The target is a sugar 3,4-ketoisomerase QdtA cupin domain-containing protein from the Patescibacteria group.

Target sequence: MLEKFYYKNTLIAIRITRFSKGSVPHTEPQEPLGLLTLGHPKGSYLKAHIHRPKKRITNQRLQECFVVKKGKVRVDLYGPDKKFFKYLYLKQGQALLTVNGGHGFHILEDCEIFEVKNGPYIEDKDFIEVSEHKT

Starting minibinder sequence: SSDTLTVPQAKALAKKIIADGPKNAKTEEIDDVMEAISDAPNSDKKGKGELLELALQAAPNNPDVHRFVAVEGKKL

Computed backbone of the complex, before any changes:
């Protein structure tokens, strides 16, 4: 199952909890971080190939995909204006692609997570202050 | 996920926490209730609304719960 999370009509994140049959793209072709799921039965063959070098244009927004190998986390989602709008949860075998806004992770069980992001690496974090007095 | 509580199950857990005294609540129990609220569809306004109220009673001093209830309540 694929779920999209919006803040004021802006797509913030995509959560994948179940695979569909086949090779399924989940991102628009122009997104700098392409996410697909591959769900194929035993005995399938996905043809061997290489990818020719091509010049690719990416936007400057960092996108990240988190894949939970082990454990459980709560993800706090924020809009681009740094306002909290949603908790969501990730556990073993689930993935979250973040395409906009902000996110914070609370580790609920000892975890191991793959994090994939578009490059190059740039020091760009803008931290969100969490306060019980803000609404 | 097959291990997320249903709305009725989450309500039962929240009521147990309230009856046992919120100070005795385990963090993982509060997280289970919050997860069920997060996964419940906004179209279930009555069920989700009741669960939000129970969550606040079950964890009255938890600022994360207060923030979540305030935000999710406005969506209903």
């Amino acid at each position: 199952m694929l779920e999209k999370f919006y803040y004021k009509n802006t797509l913030i994140a995509i959560r994948i909890t179940r695979f569909s049959k086949g090779s399924v793209p989940h991102t628009e072709p122009q997104e700098p971080l392409g996410l697909l799921t591959l769900g194929h039965p035993k005995g399938s063959y996905l043809k061997a190939h290489i990818h020719r070098p091509k010049k690719r244009i990416t936007n400057q927004r960092l996108q990240e995909c988190f894949v939970v190998k082990k454990g459980k986390v709560r993800v706090d989602l924020y809009g681009p204006d740094k306002k909290f709008f949603k908790y969501l949860y990730l556990k073993q075998g689930q993935a979250l692609l973040t395409v906009n806004g902000g996110h914070g992770f609370h580790i609920l069980e000892d975890c191991e997570i793959f994090e994939v992001k578009n490059g190059p690496y740039i020091e760009d974090k803008d931290f969100i202050e969490v306060s019980e007095h803000k609404t | 996920s097959s291990d997320t509580l249903t709305v009725p199950q989450a309500k039962a857990l929240a009521k147990k926490i309230i009856a046992d005294g919120p100070k005795n609540a385990k963090t993982e129990e509060i997280d289970d209730v919050m997860e069920a609220i997060s996964d419940a569809p906004n179209s279930d306004k009555k069920g989700k609304g009741e669960l939000l109220e129970l969550a606040l009673q079950a964890a009255p001093n938890n600022p994360d719960v207060h923030r979540f209830v305030a935000v999710e309540g406005k969506k209903l």

All structures and binding changes described here were computed, and none was measured in the lab.

## Round 1: Asp31Ile and Asp32Tyr

Asp31Ile and Asp32Tyr, in the binder's helix 2, were together predicted to weaken binding. Asp31 had rested against the target's Leu108, and Asp32 had formed a salt bridge with its Lys72. The variant had no reliable binding position. Losing negative charge near that lysine may have mattered, but the mutations were not tested separately.

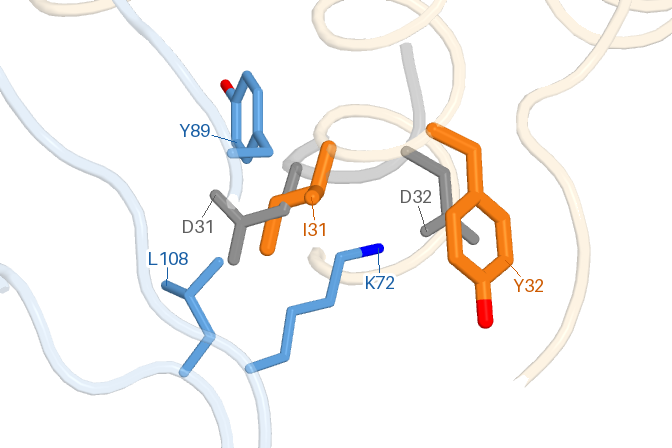
Asp31Ile and Asp32Tyr near the target's Lys72, Tyr89 and Leu108, with old side chains in gray, new ones in orange and target residues in blue. Here and below, any dashes link polar atoms that lie close in one sampled model; only those that persist from model to model count as bonds in the text.

## Round 2: Asp3Glu and Glu72Leu

Pairing Asp3Glu, in the binder's N-terminal loop, with Glu72Leu, in helix 4, was predicted to destabilize the complex severely. Asp3 had only grazed the target's Lys91, whereas Glu72 had formed a salt bridge with the target's Lys86. Leucine cannot make that bridge, so it was the likelier cause, though the variant could not be placed with confidence.

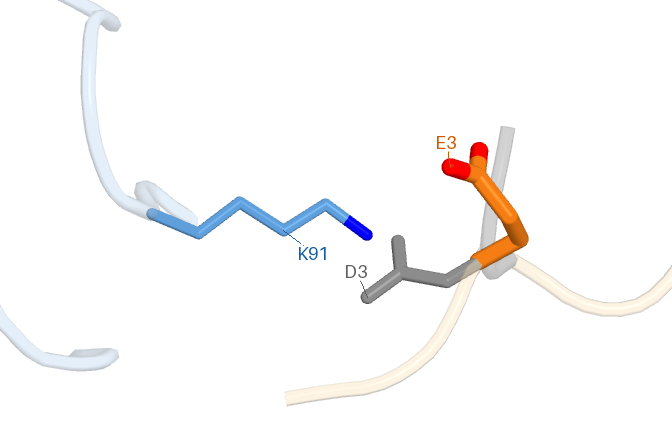
Asp3Glu beside the target's Lys91.

## Round 3: Glu35Arg

With Glu35Arg in helix 2, the binder was predicted to bind far more weakly. Glu35 had paired with the target's Lys72 and Lys91 while lying against its Tyr89. No dependable arrangement emerged for the variant, but putting a positive charge beside these lysines probably replaced attraction with repulsion.

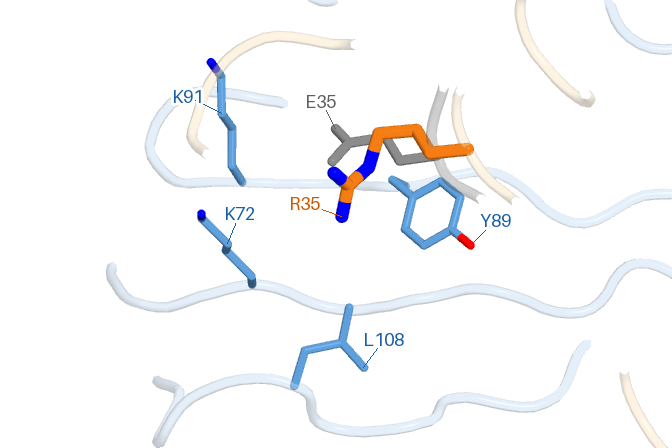
Glu35Arg with the target's Lys72, Tyr89, Lys91 and Leu108.

## Round 4: Phe68His and Val71Phe

The helix 4 mutations Phe68His and Val71Phe brought a large predicted loss of stability. Phe68 had leaned on the target's Tyr87, and Val71 on its Phe84 and Phe85. A bulky ring may not have fitted where valine sat, but the variant's geometry was too uncertain to confirm this or to exclude an effect of the histidine.

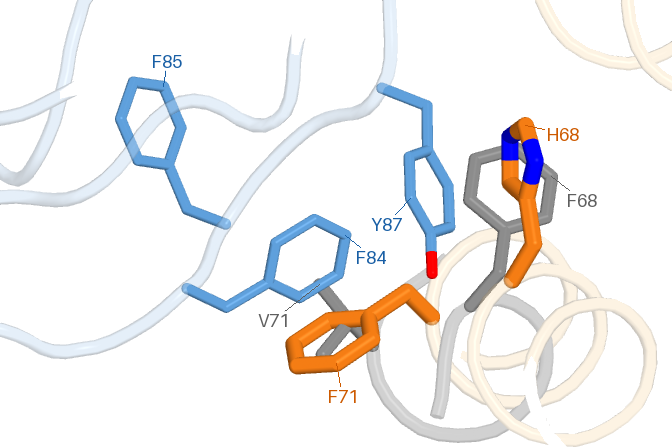
Val71Phe and Phe68His near the target's Phe84, Phe85 and Tyr87.

## Round 5: Asp64Glu and Phe68Gln

Asp64Glu and Phe68Gln, both in helix 4, were predicted to stabilize the complex, and this variant became the baseline. Glu64 kept the salt bridge to the target's Arg74 and the backbone hydrogen bond to its Tyr87, though it no longer nestled against that tyrosine. Gln68 lay against Tyr87 as phenylalanine had, suggesting that an aromatic ring was unnecessary there. The binder's Asp31 also lost touch with the target's Leu108. These contacts did not explain the gain, and neither mutation could be credited alone.

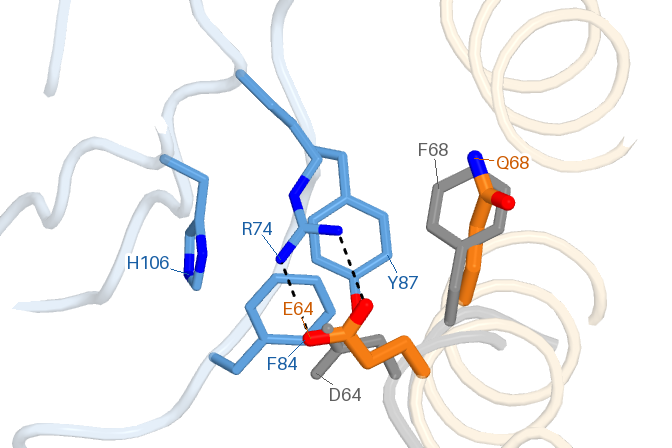
Asp64Glu and Phe68Gln with the target's Arg74, Phe84, Tyr87 and His106.

## Round 6: Thr4Trp and Arg67Phe

Weaker binding was predicted for Thr4Trp, in the N-terminal loop, combined with Arg67Phe, in helix 4. Arg67 had formed a salt bridge with the target's Asp76, hydrogen-bonded to its Tyr87 and pressed against Tyr87 and Phe84. Phe67 offered only nonpolar contact with the target's Arg74 and Tyr87. Thr4 had scarcely reached the target's Lys91, while Trp4 settled on its Arg15 and Thr17.

The binder shifted, bringing its Asp3 to the target's Thr17 and Arg18 but pulling its Met34 and Ser38 off Tyr87. The new loop contacts apparently did not make up for the disrupted center.

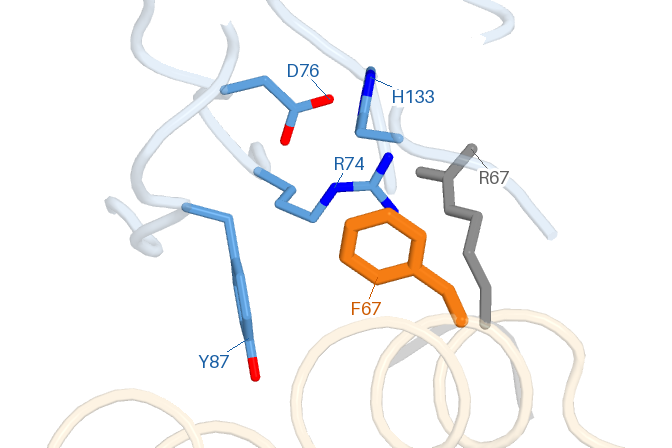
Arg67Phe near the target's Arg74, Asp76, Tyr87 and His133, with the old binder laid onto the new pose.

## Round 7: Glu35Ile and Arg67Gln

Glu35Ile and Arg67Gln were predicted to destabilize the complex greatly. Ile35 still touched the target's Tyr89, and Gln67 its Phe84 and Tyr87, but the salt bridges to its Lys72, Lys91 and Asp76 were gone. Hydrogen bonds involving backbone atoms also disappeared at the binder's Ser38, Glu64 and Lys75. Nonpolar contact seemed insufficient without the charge pairs.

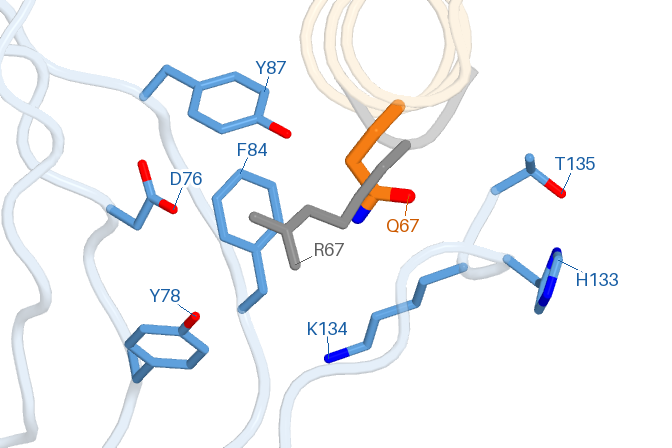
Arg67Gln with target residues including Asp76, Tyr78, Phe84 and Tyr87.

## Round 8: Glu35Leu and Lys75Met

A variant carrying Glu35Leu and, in helix 4, Lys75Met was predicted to bind much more weakly. Lys75 had hydrogen-bonded to the backbone of the target's Phe85 while sitting near its like-charged Lys86. Methionine would remove both the bond and the repulsion, and Leu35 could not pair with the target's lysines. With the binder's placement unresolved, each mutation's share remained unknown.

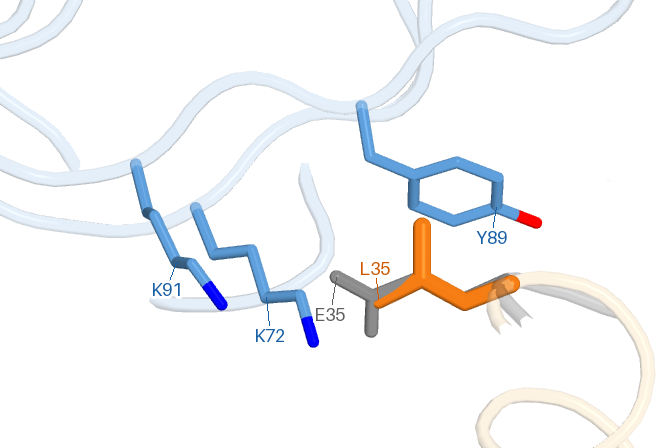
Glu35Leu near the target's Lys72, Tyr89 and Lys91, with the variant laid onto the earlier design's pose.

## Round 9: Ser2Arg and Asp39Glu

Ser2Arg, in the N-terminal loop, and Asp39Glu, in helix 2, were predicted to tighten binding, and both entered the baseline. Ser2 had made a backbone hydrogen bond to the target's Lys91, whereas Arg2 only brushed its Lys72, Lys91 and Glu109. Glu39 preserved the salt bridge to the target's Arg15, although it came close to the target's acidic Glu3.

Elsewhere, the binder's Asp3 gained a salt bridge to Lys91, and its Lys75 lost the bond to the target's Phe85. The new bridge may have helped, but neither mutation's contribution was isolated.

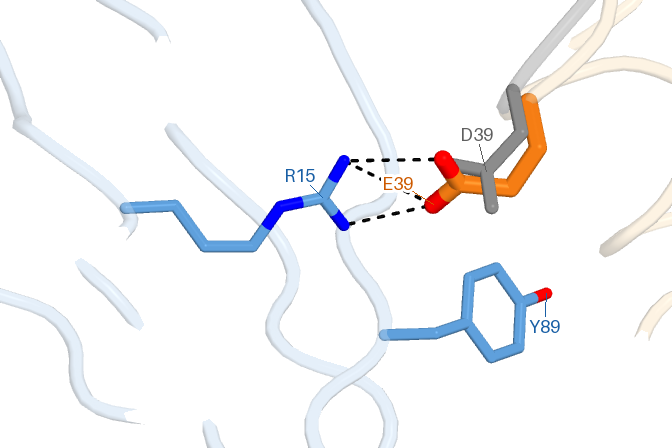
Asp39Glu beside the target's Arg15 and Tyr89.

## Round 10: Met34Val and Glu39Gln

Binding was predicted to weaken sharply with Met34Val and Glu39Gln, both in helix 2. Met34 had lain against the target's Tyr87. Valine is shorter and less suited to a helix, while glutamine lacks the charge that paired Glu39 with the target's Arg15. Either could have hurt, and no trustworthy model of the complex was available to distinguish them.

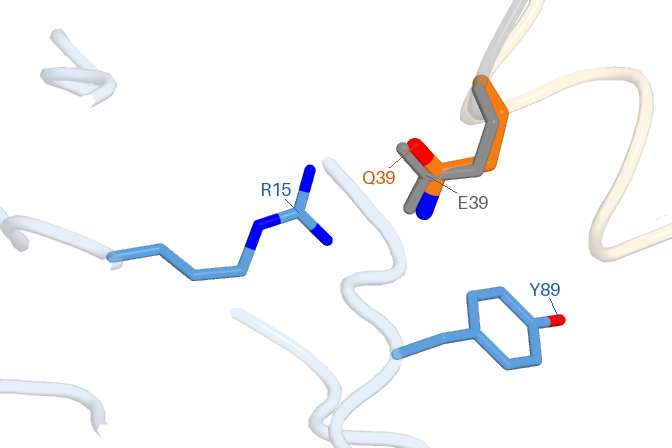
Glu39Gln near the target's Arg15 and Tyr89, with the variant laid onto the earlier design's pose.

## Round 11: Ser38Asp

On its own, Ser38Asp in helix 2 was predicted to destabilize the complex. Asp38 kept the backbone hydrogen bond to the target's Lys86, touched its Tyr87 and Tyr89, and hydrogen-bonded to Tyr89. The binder's Asp31 even gained a salt bridge to the target's Arg74. However, serine's hydrogen bond to the Tyr87 backbone was lost. A small hydroxyl, which can both donate and accept a hydrogen bond, probably suited this strand better than a carboxylate.

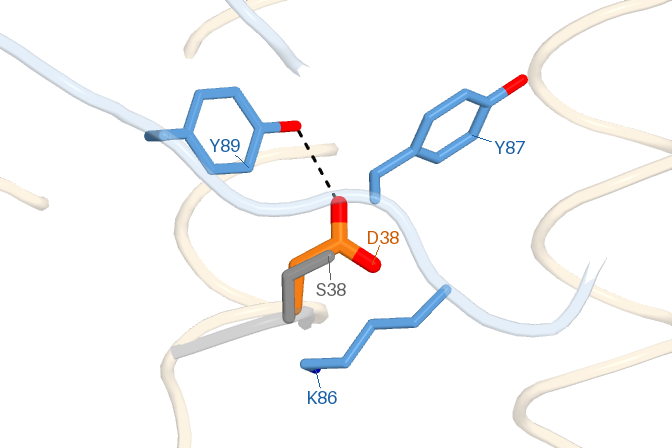
Ser38Asp with the target's Lys86, Tyr87 and Tyr89.

## Round 12: Glu39Asp and Glu64Met

Together, Glu39Asp and Glu64Met gave a steep drop in predicted stability. Asp39 still paired with the target's Arg15, as it had in earlier baselines. Met64 lay against the target's Arg74 and Tyr87 and kept its backbone hydrogen bond, but could not form the salt bridge to Arg74. The binder's Arg67 lost its hydrogen bond to Tyr87, and its Asp3 lost the bridge to the target's Lys91. Neutralizing position 64 was the more plausible cause, even though the binder's Asp31 now paired with Arg74.

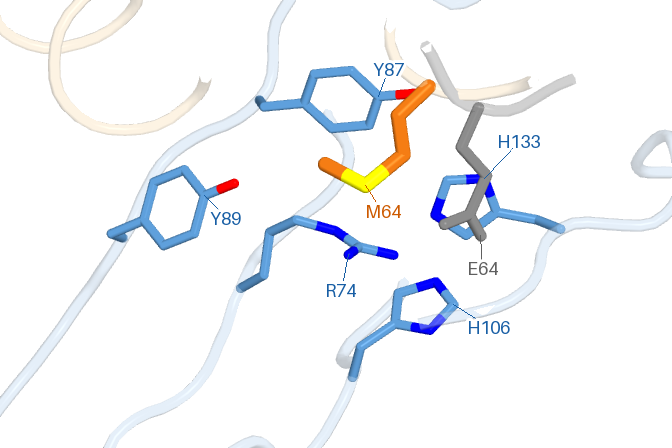
Glu64Met with the target's Arg74, Tyr87, Tyr89, His106 and His133.

## Round 13: Met34Leu and Glu64Gln

Much weaker binding was predicted when Met34Leu accompanied Glu64Gln. Leu34 left the target's Tyr87 and made only a glancing contact with its Tyr89. Gln64 retained the backbone bond to Tyr87 but lost the salt bridge to the target's Arg74. The binder's Arg67 also came away from Tyr87, and its Glu72 from the target's Lys86. Because glutamine closely matches glutamate in shape, the result hinted that charge mattered at 64, though Leu34 may have contributed.

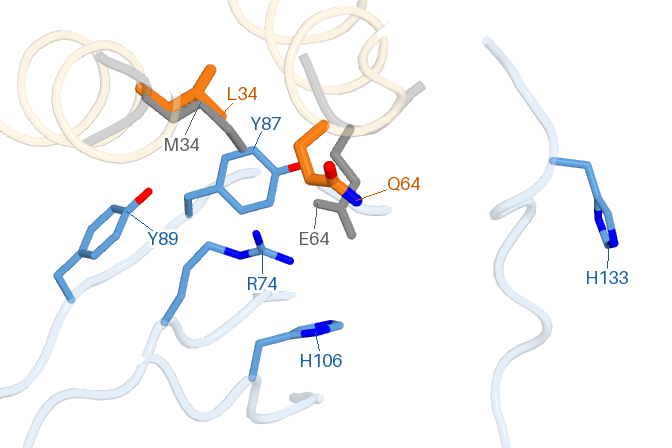
Glu64Gln and Met34Leu with target residues including Arg74, Tyr87 and Tyr89.

## Round 14: Met34Lys

Met34Lys left predicted binding essentially unchanged and was not carried forward. Lys34 gave up the contact with the target's Tyr87 and approached its positively charged Arg74, while the binder's Lys75 regained its bond to the backbone of the target's Phe85. These effects may have canceled out. Methionine itself appeared dispensable, which cast more suspicion on its partner mutations in rounds 10 and 13.

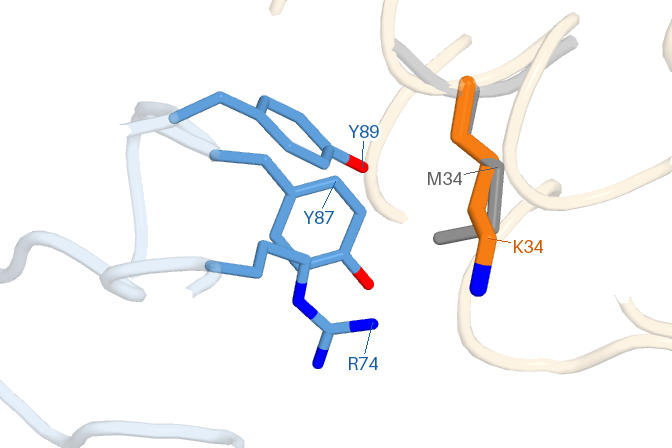
Met34Lys near the target's Arg74, Tyr87 and Tyr89.

## Round 15: Ser38Ile and Glu64Val

Ser38Ile with Glu64Val was predicted to destabilize the complex markedly. Isoleucine lacks the hydroxyl that bonded to the backbone of the target's Tyr87, and valine lacks the charge that paired with its Arg74. The binder found no well-defined position, so these remained possible causes that could not be separated.

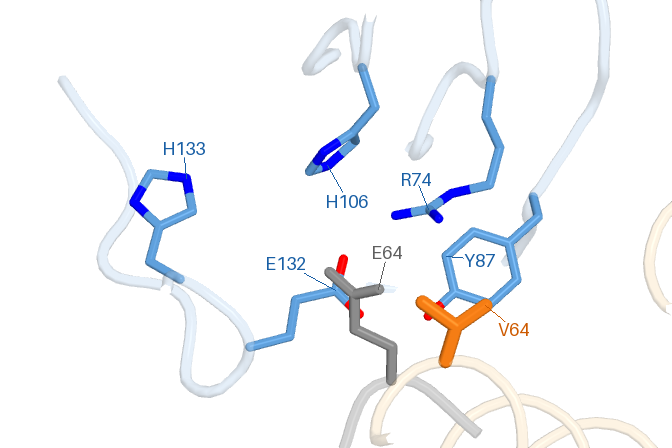
Glu64Val with target residues including Arg74, Tyr87 and His106.

## Round 16: Glu35Ile

Tested alone, Glu35Ile was predicted to make the binder bind far more weakly. In this baseline, Glu35 had paired with the target's Lys72 and rested on its Tyr89. The variant could not be positioned reliably. As with every other replacement at 35, the result fitted a need for negative charge, and it suggested that Ile35 could have accounted for round 7 without Gln67.

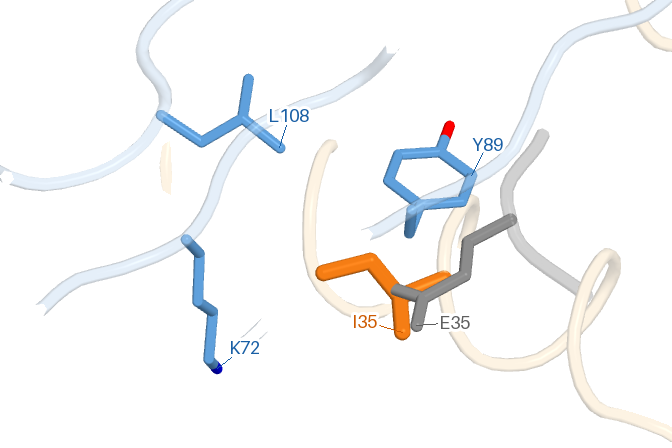
Glu35Ile beside the target's Lys72, Tyr89 and Leu108.

## Round 17: Glu39Thr and Glu64Asn

The combination of Glu39Thr and Glu64Asn carried a large predicted cost in stability. It removed the binder's charged partners for the target's Arg15 and Arg74, and no convincing bound arrangement remained. Neutral polar side chains apparently could not replace both acids at once.

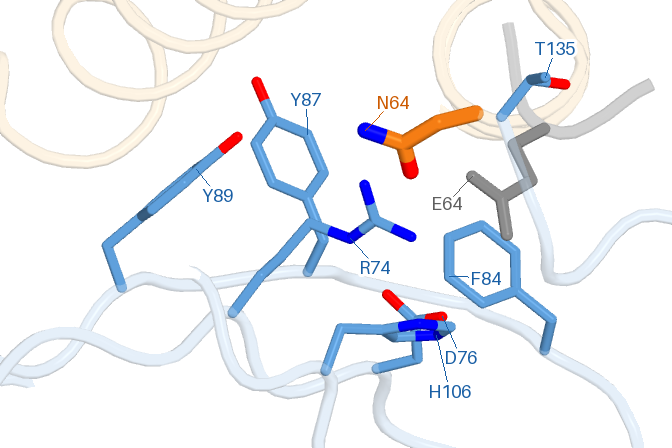
Glu64Asn with target residues including Arg74, Asp76, Tyr87 and Tyr89.

## Round 18: Glu35Met and Ser38Arg

For Glu35Met and Ser38Arg, the prediction was greatly weakened binding. Met35 could not form a salt bridge with the target's Lys72, and Arg38 put a long, positive side chain where serine had fitted against its Lys86, Tyr87 and Tyr89. Crowding was possible but unconfirmed, since the modeled placement was uncertain and losing Glu35 might have been enough.

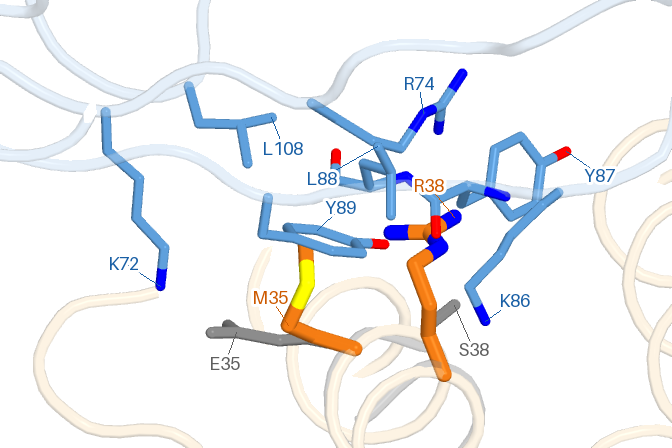
Ser38Arg and Glu35Met near target residues including Lys72, Lys86, Tyr87 and Tyr89, with the variant laid onto the earlier design's pose.

## Round 19: Asp31Glu

Asp31Glu, in helix 2, was predicted to stabilize the complex and was carried forward. Asp31 had made only faint contact with the target's Tyr89 and Leu108. Glu31 lay against both, hydrogen-bonded to Tyr89 and formed a salt bridge with the target's Arg74, which the binder's Met34 now also touched. The extra methylene probably let the acid reach its polar partners while adding nonpolar contact.

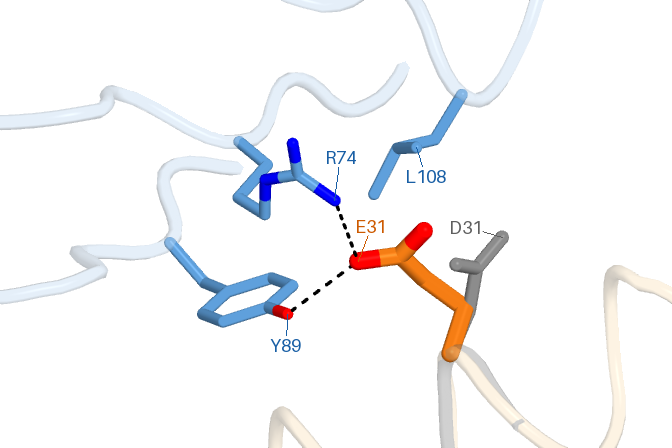
Asp31Glu with the target's Arg74, Tyr89 and Leu108.

## The resulting design

The best design overall came from round 19 and carried Ser2Arg, Asp31Glu, Asp39Glu, Asp64Glu and Phe68Gln. It was predicted to bind far more tightly than the starting design, with a confidently modeled interface.

Final sequence: SRDTLTVPQAKALAKKIIADGPKNAKTEEIEDVMEAISEAPNSDKKGKGELLELALQAAPNNPEVHRQVAVEGKKL

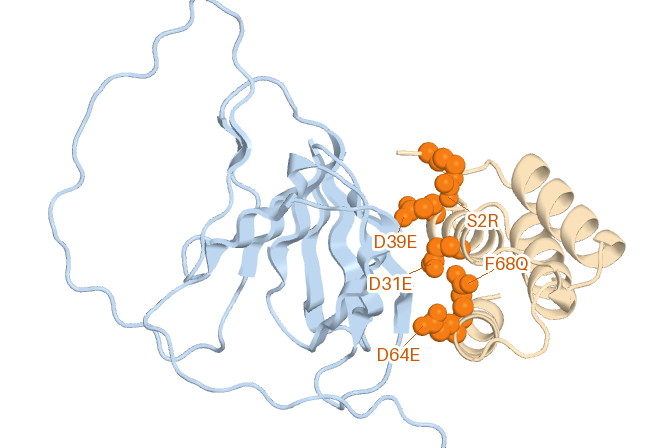
The whole final complex, with the target in pale blue, the binder in pale orange and side chains that differ from the start as orange spheres.

## What this target wants from a binder

The predictions favored acidic binder side chains facing the basic residues on the target's strands. The clearest evidence came from single mutations at Glu35, which paired with the target's Lys72, and Glu31, which reached its Arg74. The binder's Glu64, Glu39 and Glu72 paired with the target's Arg74, Arg15 and Lys86, respectively. Every variant that neutralized one of them fared much worse, though always alongside another mutation. Each improvement included an aspartate-to-glutamate change, but only position 31 isolated the benefit.

Around the target's aromatic residues, the predictions favored a small hydroxyl at binder position 38 for the Tyr87 backbone. More tentatively, they favored arginine at 67, which bridged to Asp76 and lay against Phe84 and Tyr87, and compact valine at 71 against Phe84 and Phe85. The binder tolerated lysine at 34 and glutamine at 68.

The predictions argued against replacing interface acids with neutral or positive residues, enlarging Ser38, and adding hydrophobic contact at the expense of a salt bridge.